User: Which surface of the target does the binder cover? The target is a ubiquitin-like domain-containing protein from Chloroflexota.

Target sequence: MASIKVIIYDPTGSKKTPVELPGDVPMRRLIPALVSKMGLPTNQGANPITYRLDHRSSGKRLSDDESLADAGVQEDDILSLFPEVTAG

Starting binder, a 92-residue minibinder: GRVLREFKFRLKSGYYEIEVKIFEGGRVEYKVEVPPRARKLVKRSAYRLIKREAEIAAALLKHYFEKGELKELEKASRVMMEIFDELTRRNQ

Computed backbone of the complex, before any changes:
């Protein structure tokens, strides 16, 4: 499976973007590439901002080692992109 | 620098007032204040999470502002208010 067409909800829910993503790439590689493609901030000052994807239909956060295929993501599924809040 | 846009978040809980300012030239600043009535009630760990969320909010509001997406910017500010309230409720 080369790619999957999904709908990305941005971190605030303010924009929905259809994208085509590789189905066999783990989240730890996919998410940074997606964030870069969308032009989203990766830091504020010296503090990094990292992101996660939540799979709406399953209600699960996608793990760093999972691909979209591993998680069972289907065509036209909605993925919500959120920054992770960590105590620094 | 001149302030181009300002956002104020007065939380329903009353624990925090959060401000984000976007300046001419692209600089963004944020501030988290605890009103005097809430000072004795605020947990330090919750305050740190709120400050971190405010920092992220500043970066994201600047992102939408610079793209010129004014409707999405206003929607984002409303969503951020909800996030701040939820974070406070979970951690206070």
């Amino acid at each position: 499976m080369a790619s999957i067409k999904v709908i990305i909800y941005d971190p605030t829910g303010s924009k929905k973007t259809p994208v085509e993503l590789p189905g066999d790439v783990p989240m730890r590689r996919l998410i940074p590439a997606l964030v870069s493609k969308m032009g989203l901030p990766t830091n504020q000052g010296a503090n990094p901002i990292t992101y996660r994807l939540d799979h709406r239909s399953s209600g699960k956060r996608l793990s760093d080692d999972e691909s979209l295929a591993d998680a069972g993501v289907q065509e036209d599924d909605i993925l919500s992109l959120f920054p992770e809040v960590t105590a620094g | 620098g001149r302030v181009l846009r300002e956002f104020k978040f007065r939380l329903k809980s009353g624990y925090y007032e959060i401000e984000v300012k976007i300046f001419e030239g692209g600089r963004v600043e944020y501030k988290v204040e605890v009103p005097p009535r809430a000072r004795k009630l605020v947990k330090r760990s919750a305050y740190r999470l709120i400050k971190r969320e405010a920092e992220i909010a500043a970066a994201l509001l600047k992102h939408y502002f610079e793209k010129g997406e004014l409707k999405e910017l206003e929607k984002a500010s409303r969503v951020m208010m909800e996030i701040f309230d939820e974070l406070t409720r979970r951690n206070q």

Advisor: Its second and third helices cover the target's loop around T12, the stretch from G39 to I49, and the C-terminal end near P83. All structures and binding effects here are computed, not measured. Each trial mutates the best binder so far, called the reference.

User: The first trial makes V28→T, E69→Y and E72→Q. Does it lose affinity?

Advisor: Yes, affinity is predicted to drop, and the pose becomes uncertain. Strand residue V28 and third-helix E72 only graze the target, but loop residue E69 forms a salt bridge with target K15. Removing both negative charges near that lysine may be the cost.

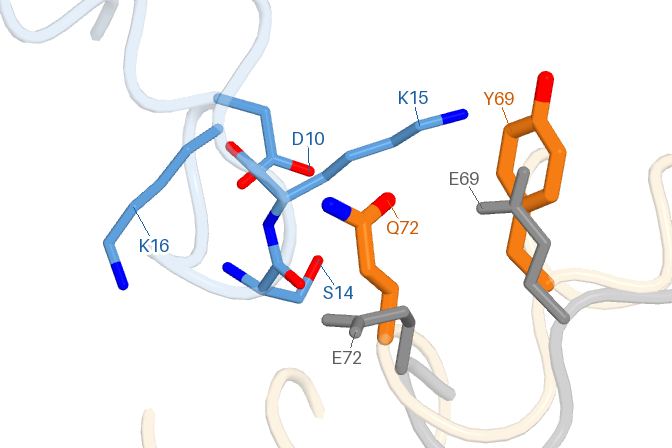
E72→Q and E69→Y, overlaid on the reference pose near target S14 and K15, with old side chains gray, new ones orange and target residues blue. Only one of the repeated predictions is pictured each time, with dashes for its possible hydrogen bonds; the text goes by what most predictions agree on, which may be fewer bonds.

User: Does E53→L, in the second helix, do anything to binding?

Advisor: Yes, it strengthens predicted binding and becomes the reference. Glutamate hardly reaches target V85, whereas leucine packs against it, probably a better match for that nonpolar side chain.

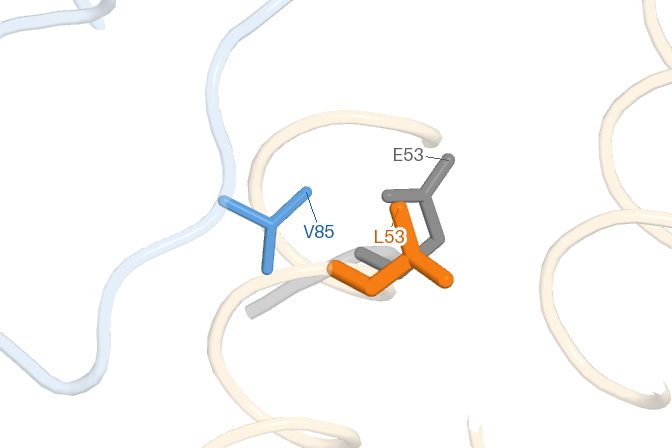
E53→L beside target V85.

User: Tell me whether the variant with H63→Y, A76→L and L87→I binds better or worse than the reference.

Advisor: Better, by prediction, and all three are kept. In the second helix, Y63 hydrogen-bonds to the backbone of target M38 instead of G39, and adds G39 to histidine's packing on target L40 and P41. Third-helix L76 and I87 make little or no contact. The larger ring is a plausible cause, though it is not tested alone.

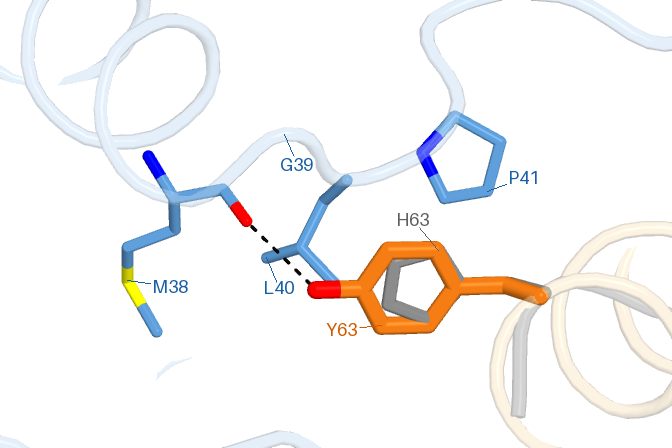
H63→Y with target M38, G39, L40 and P41.

User: Does combining E55→Q, L60→F and L76→V cost affinity?

Advisor: Yes, the predicted loss is large, with no reliable pose. In the reference's second helix, E55 hydrogen-bonds to target N47, and L60 nestles among target P11, P41 and P83. Phenylalanine may crowd those prolines, but the other mutations could contribute.

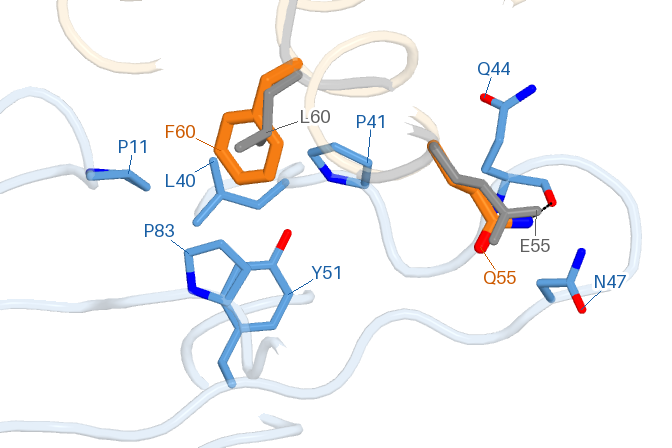
L60→F and E55→Q near target P11, P41, Q44, N47 and P83.

User: Does I83→Q, in the third helix, affect binding at all?

Advisor: Yes, predicted binding strengthens, making this the reference. Both side chains rest against target F82, so the local contact does not explain it. Binder R52 and I87 newly reach target V85, suggesting a subtle repositioning.

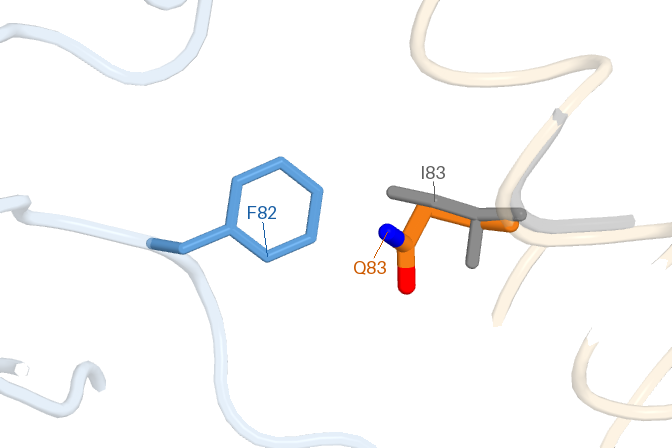
I83→Q next to target F82.

User: With Y63→P, L76→E and M80→E, does the binder hold the target better or worse?

Advisor: Far worse in the prediction, which cannot place the binder confidently. Proline removes the ring that covers target G39 to P41 and may distort the helix. The glutamates put charge where third-helix L76 and M80 meet nonpolar target P11 and F82. Any of these could hurt.

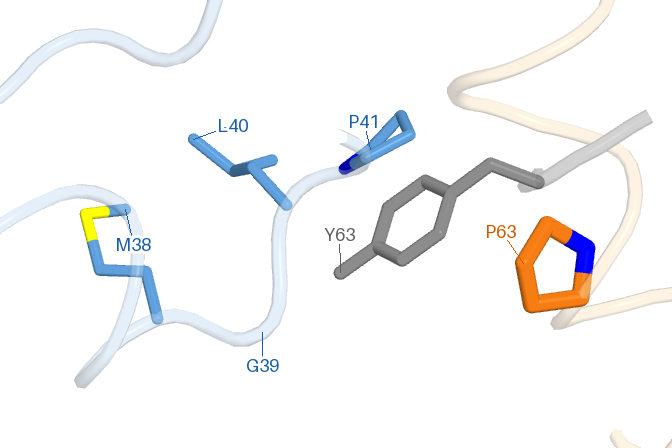
Y63→P by target M38 to P41.

User: Does the variant with L53→M, A58→V and L60→I lose affinity?

Advisor: Yes, it is predicted to, so the reference stays. Along the second helix, M53 still meets target V85 and V58 gains packing on target Q44. However, I60 loses target P11, and binder E55 stops packing on target Q44 and N47. Those losses may outweigh the gain.

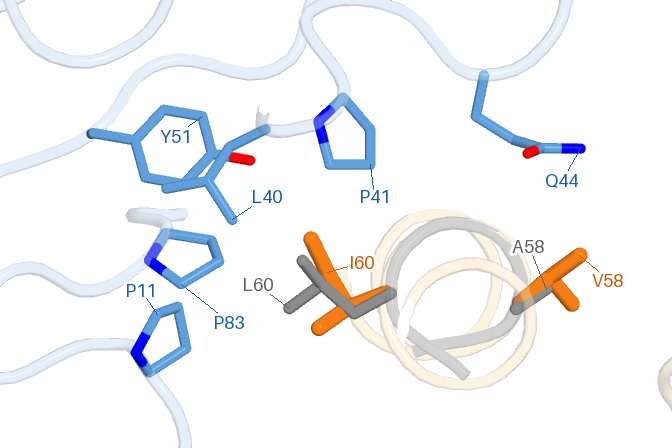
L60→I and A58→V near target P11, P41, Q44 and P83.

User: Do R48→S, L53→M and I56→M, all in the second helix, change binding?

Advisor: Yes, they weaken it in the model. S48 gives up a marginal contact, while both methionines touch more of the target around P83 to V85. Yet binder A59 loses target P41 and L60 loses target P11, so the longer side chains may unseat their neighbours.

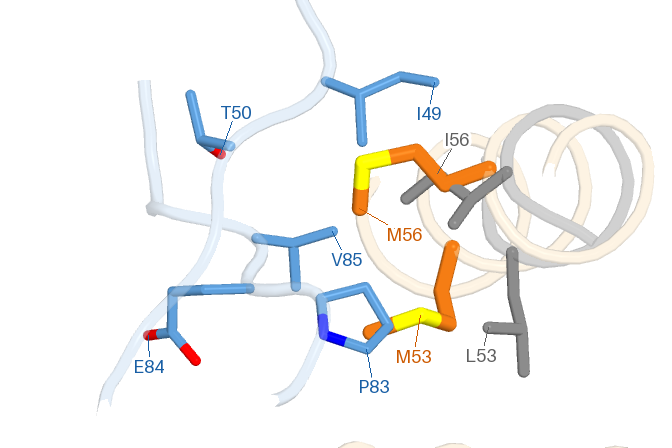
I56→M and L53→M against target I49, P83 and V85.

User: Tell me whether L49→A, A59→V and Y63→L, in that same helix, help or hurt.

Advisor: They hurt predicted binding badly. A49 keeps target A87 but loses T86, and V59 meets the same partners as alanine. L63 forfeits the hydrogen bond to target M38 and only brushes G39 to P41. Shrinking positions 49 and 63 probably leaves useful surface uncovered.

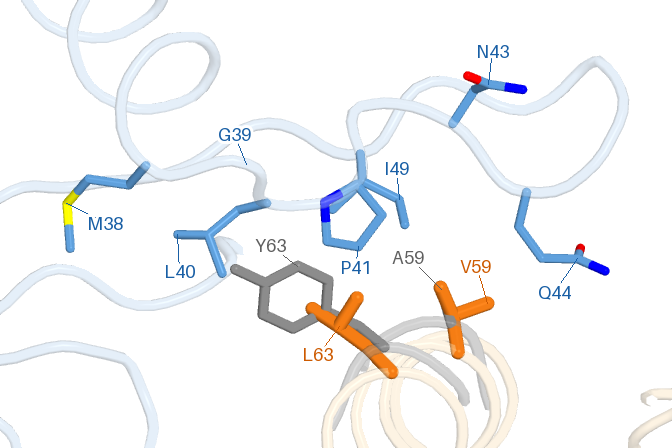
Y63→L and A59→V near target M38, P41 and Q44.

User: Is affinity lost with R48→I, Y64→I and Q83→V?

Advisor: Yes, computed affinity falls sharply, and no dependable pose emerges. Second-helix Y64 normally hydrogen-bonds to target D10 and lies against T12, and isoleucine has no hydroxyl for that bond. It is a likely culprit, although Q83, beside target F82, and the peripheral R48 change too.

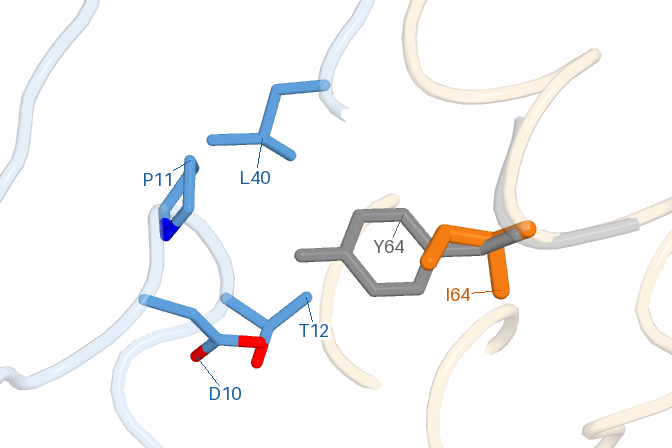
Y64→I near target D10 and T12.

User: Does L76→T alone do anything?

Advisor: Yes, it weakens predicted binding. Leucine in this reference packs on target P11, while threonine merely skims target T12. This third-helix position seems to need a longer nonpolar side chain.

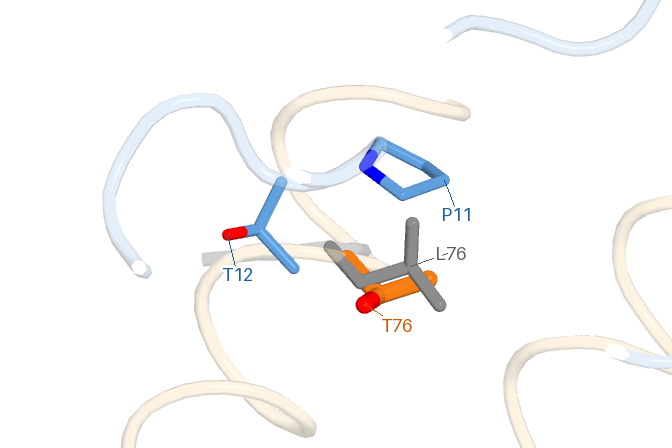
L76→T beside target P11 and T12.

User: Do E55→D, I56→F and K75→R leave the binder gripping the target better or worse than the reference?

Advisor: Much worse, as modelled. D55 keeps the hydrogen bond to target N47 but not the packing there, and third-helix R75 loses lysine's hydrogen bond to target S14. F56 adds target V85 to its contacts with I49 and P83, though its ring may fit poorly. This trial cannot separate the effects.

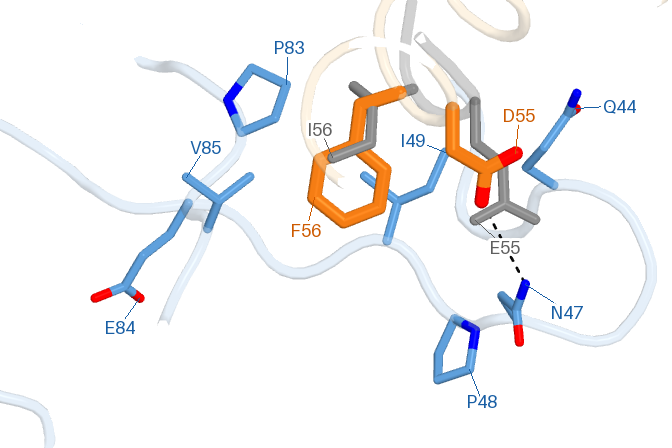
I56→F and E55→D near target Q44, N47, I49 and P83.

User: Does the I56→V, A58→V and L60→F variant lose affinity?

Advisor: Yes, a great deal is predicted to go. V56 keeps its partners, V58 meets target Q44, and F60 additionally reaches target Y51. Meanwhile binder R52 loses its hydrogen bond to the backbone of target P48 and its contact with V85. Resizing these central side chains may shift the helix.

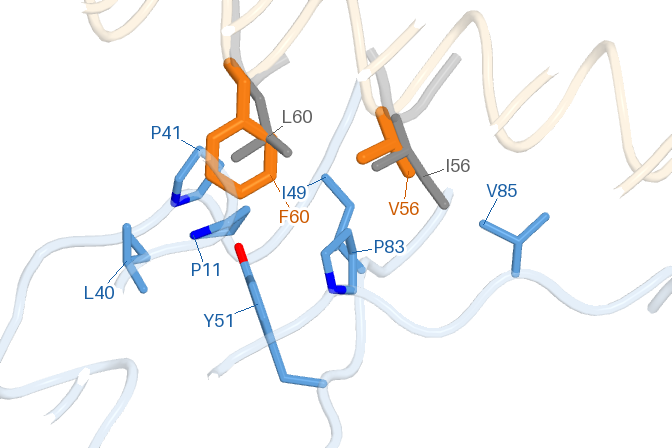
L60→F and I56→V among target P41, I49, Y51 and P83.

User: Does V79→W, in the third helix, matter for binding?

Advisor: Yes, predicted binding weakens. Valine spans target T12 and F82, whereas tryptophan leaves T12 for P83. Binder Q83 also loses target F82, and L60 loses target P11, suggesting the ring is too bulky.

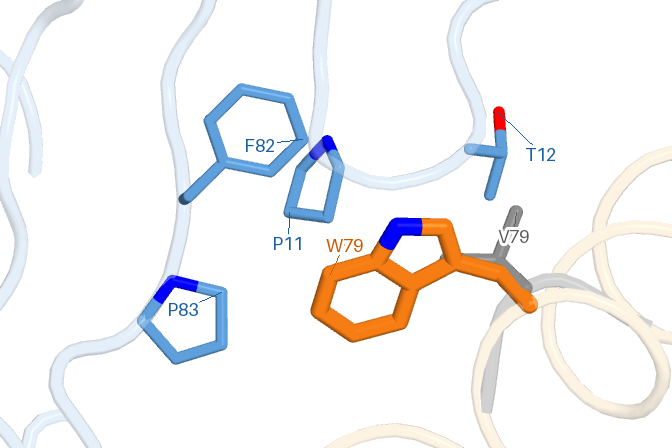
V79→W near target T12, F82 and P83.

User: Tell me whether a binder carrying E55→P, K75→L and V79→I holds the target more or less tightly than the reference.

Advisor: More tightly, the prediction says, and this becomes the reference. P55 packs on target Q44 and N47 without glutamate's hydrogen bond, but binder Y30, on a strand, now bonds to N47. L75 trades target S14 for T12, and I79 keeps valine's partners. Binder R52 also bonds to the backbone of target T86. Added nonpolar cover around target T12 may help, but the credit cannot be divided.

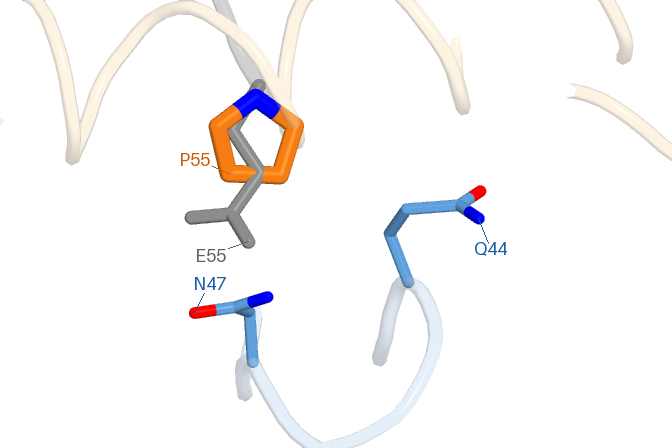
E55→P with target Q44 and N47.

User: Does I56→F by itself lose affinity?

Advisor: Yes, the predicted loss is large. Phenylalanine again touches target I49, P83 and V85, while binder L49 loses target T86. The site probably suits isoleucine's shape better than a rigid ring, which could also explain the earlier result with F56.

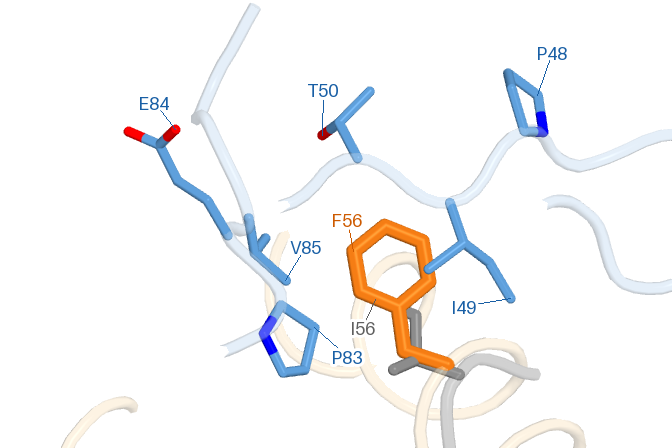
I56→F among target I49, P83 and V85.

User: Do L49→Q, R52→K and Y63→I, in the second helix, affect binding?

Advisor: Yes, they greatly weaken predicted binding. Q49 loses leucine's packing on target T86 and A87, and K52 lacks arginine's backbone hydrogen bond to T86. I63 retains only target P41, and binder Y30 lets go of target N47. The helix appears to lose its hold at both ends.

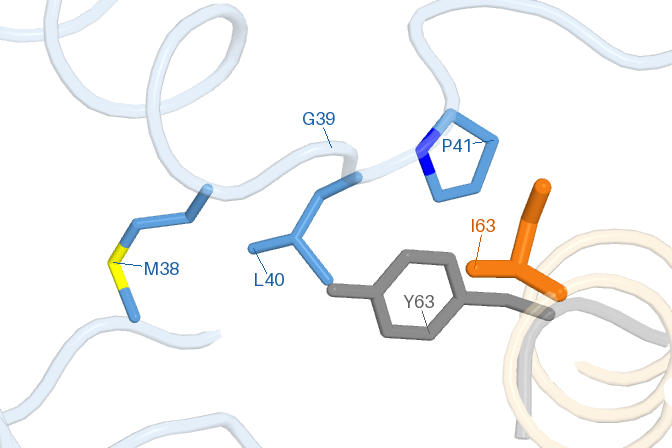
Y63→I by target M38 to P41.

User: Which design comes out best overall?

Advisor: The one carrying E53→L, E55→P, H63→Y, K75→L, A76→L, V79→I, I83→Q and L87→I. It is predicted to bind far better than the start, with a confidently modelled interface.

Final sequence: GRVLREFKFRLKSGYYEIEVKIFEGGRVEYKVEVPPRARKLVKRSAYRLIKRLAPIAAALLKYYFEKGELKELELLSRIMMEQFDEITRRNQ

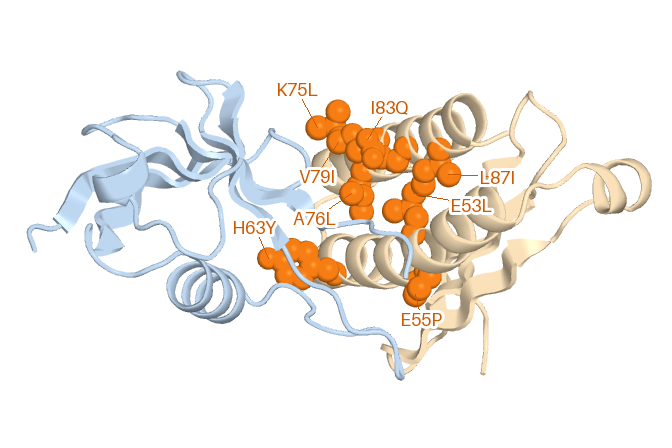
The final complex, with the target pale blue, the binder pale orange and mutated side chains as orange spheres.

User: What does this target want from a binder?

Advisor: The predictions favor a core of medium-sized nonpolar side chains. Binder I56 and L60 cover target I49, P41 and P83, while L49 and L53 cover target V85 to A87. Binder L75, L76 and I79 gather around target T12, and I79 and Q83 meet target F82.

Around that core, they favor hydrogen-bonding side chains: binder Y63 to target M38, Y64 to target D10, Y30 to target N47 and R52 to target T86. Acidic binder E69 and E72 flank target K15, and position 55 accepts proline.

Single mutations argue against phenylalanine at binder position 56, tryptophan at 79 and threonine at 76. Combined mutations suggest, less firmly, avoiding phenylalanine at 60 and the loss of either tyrosine at 63 or 64. Touching more target residues does not by itself improve predicted binding, and fit seems to matter more.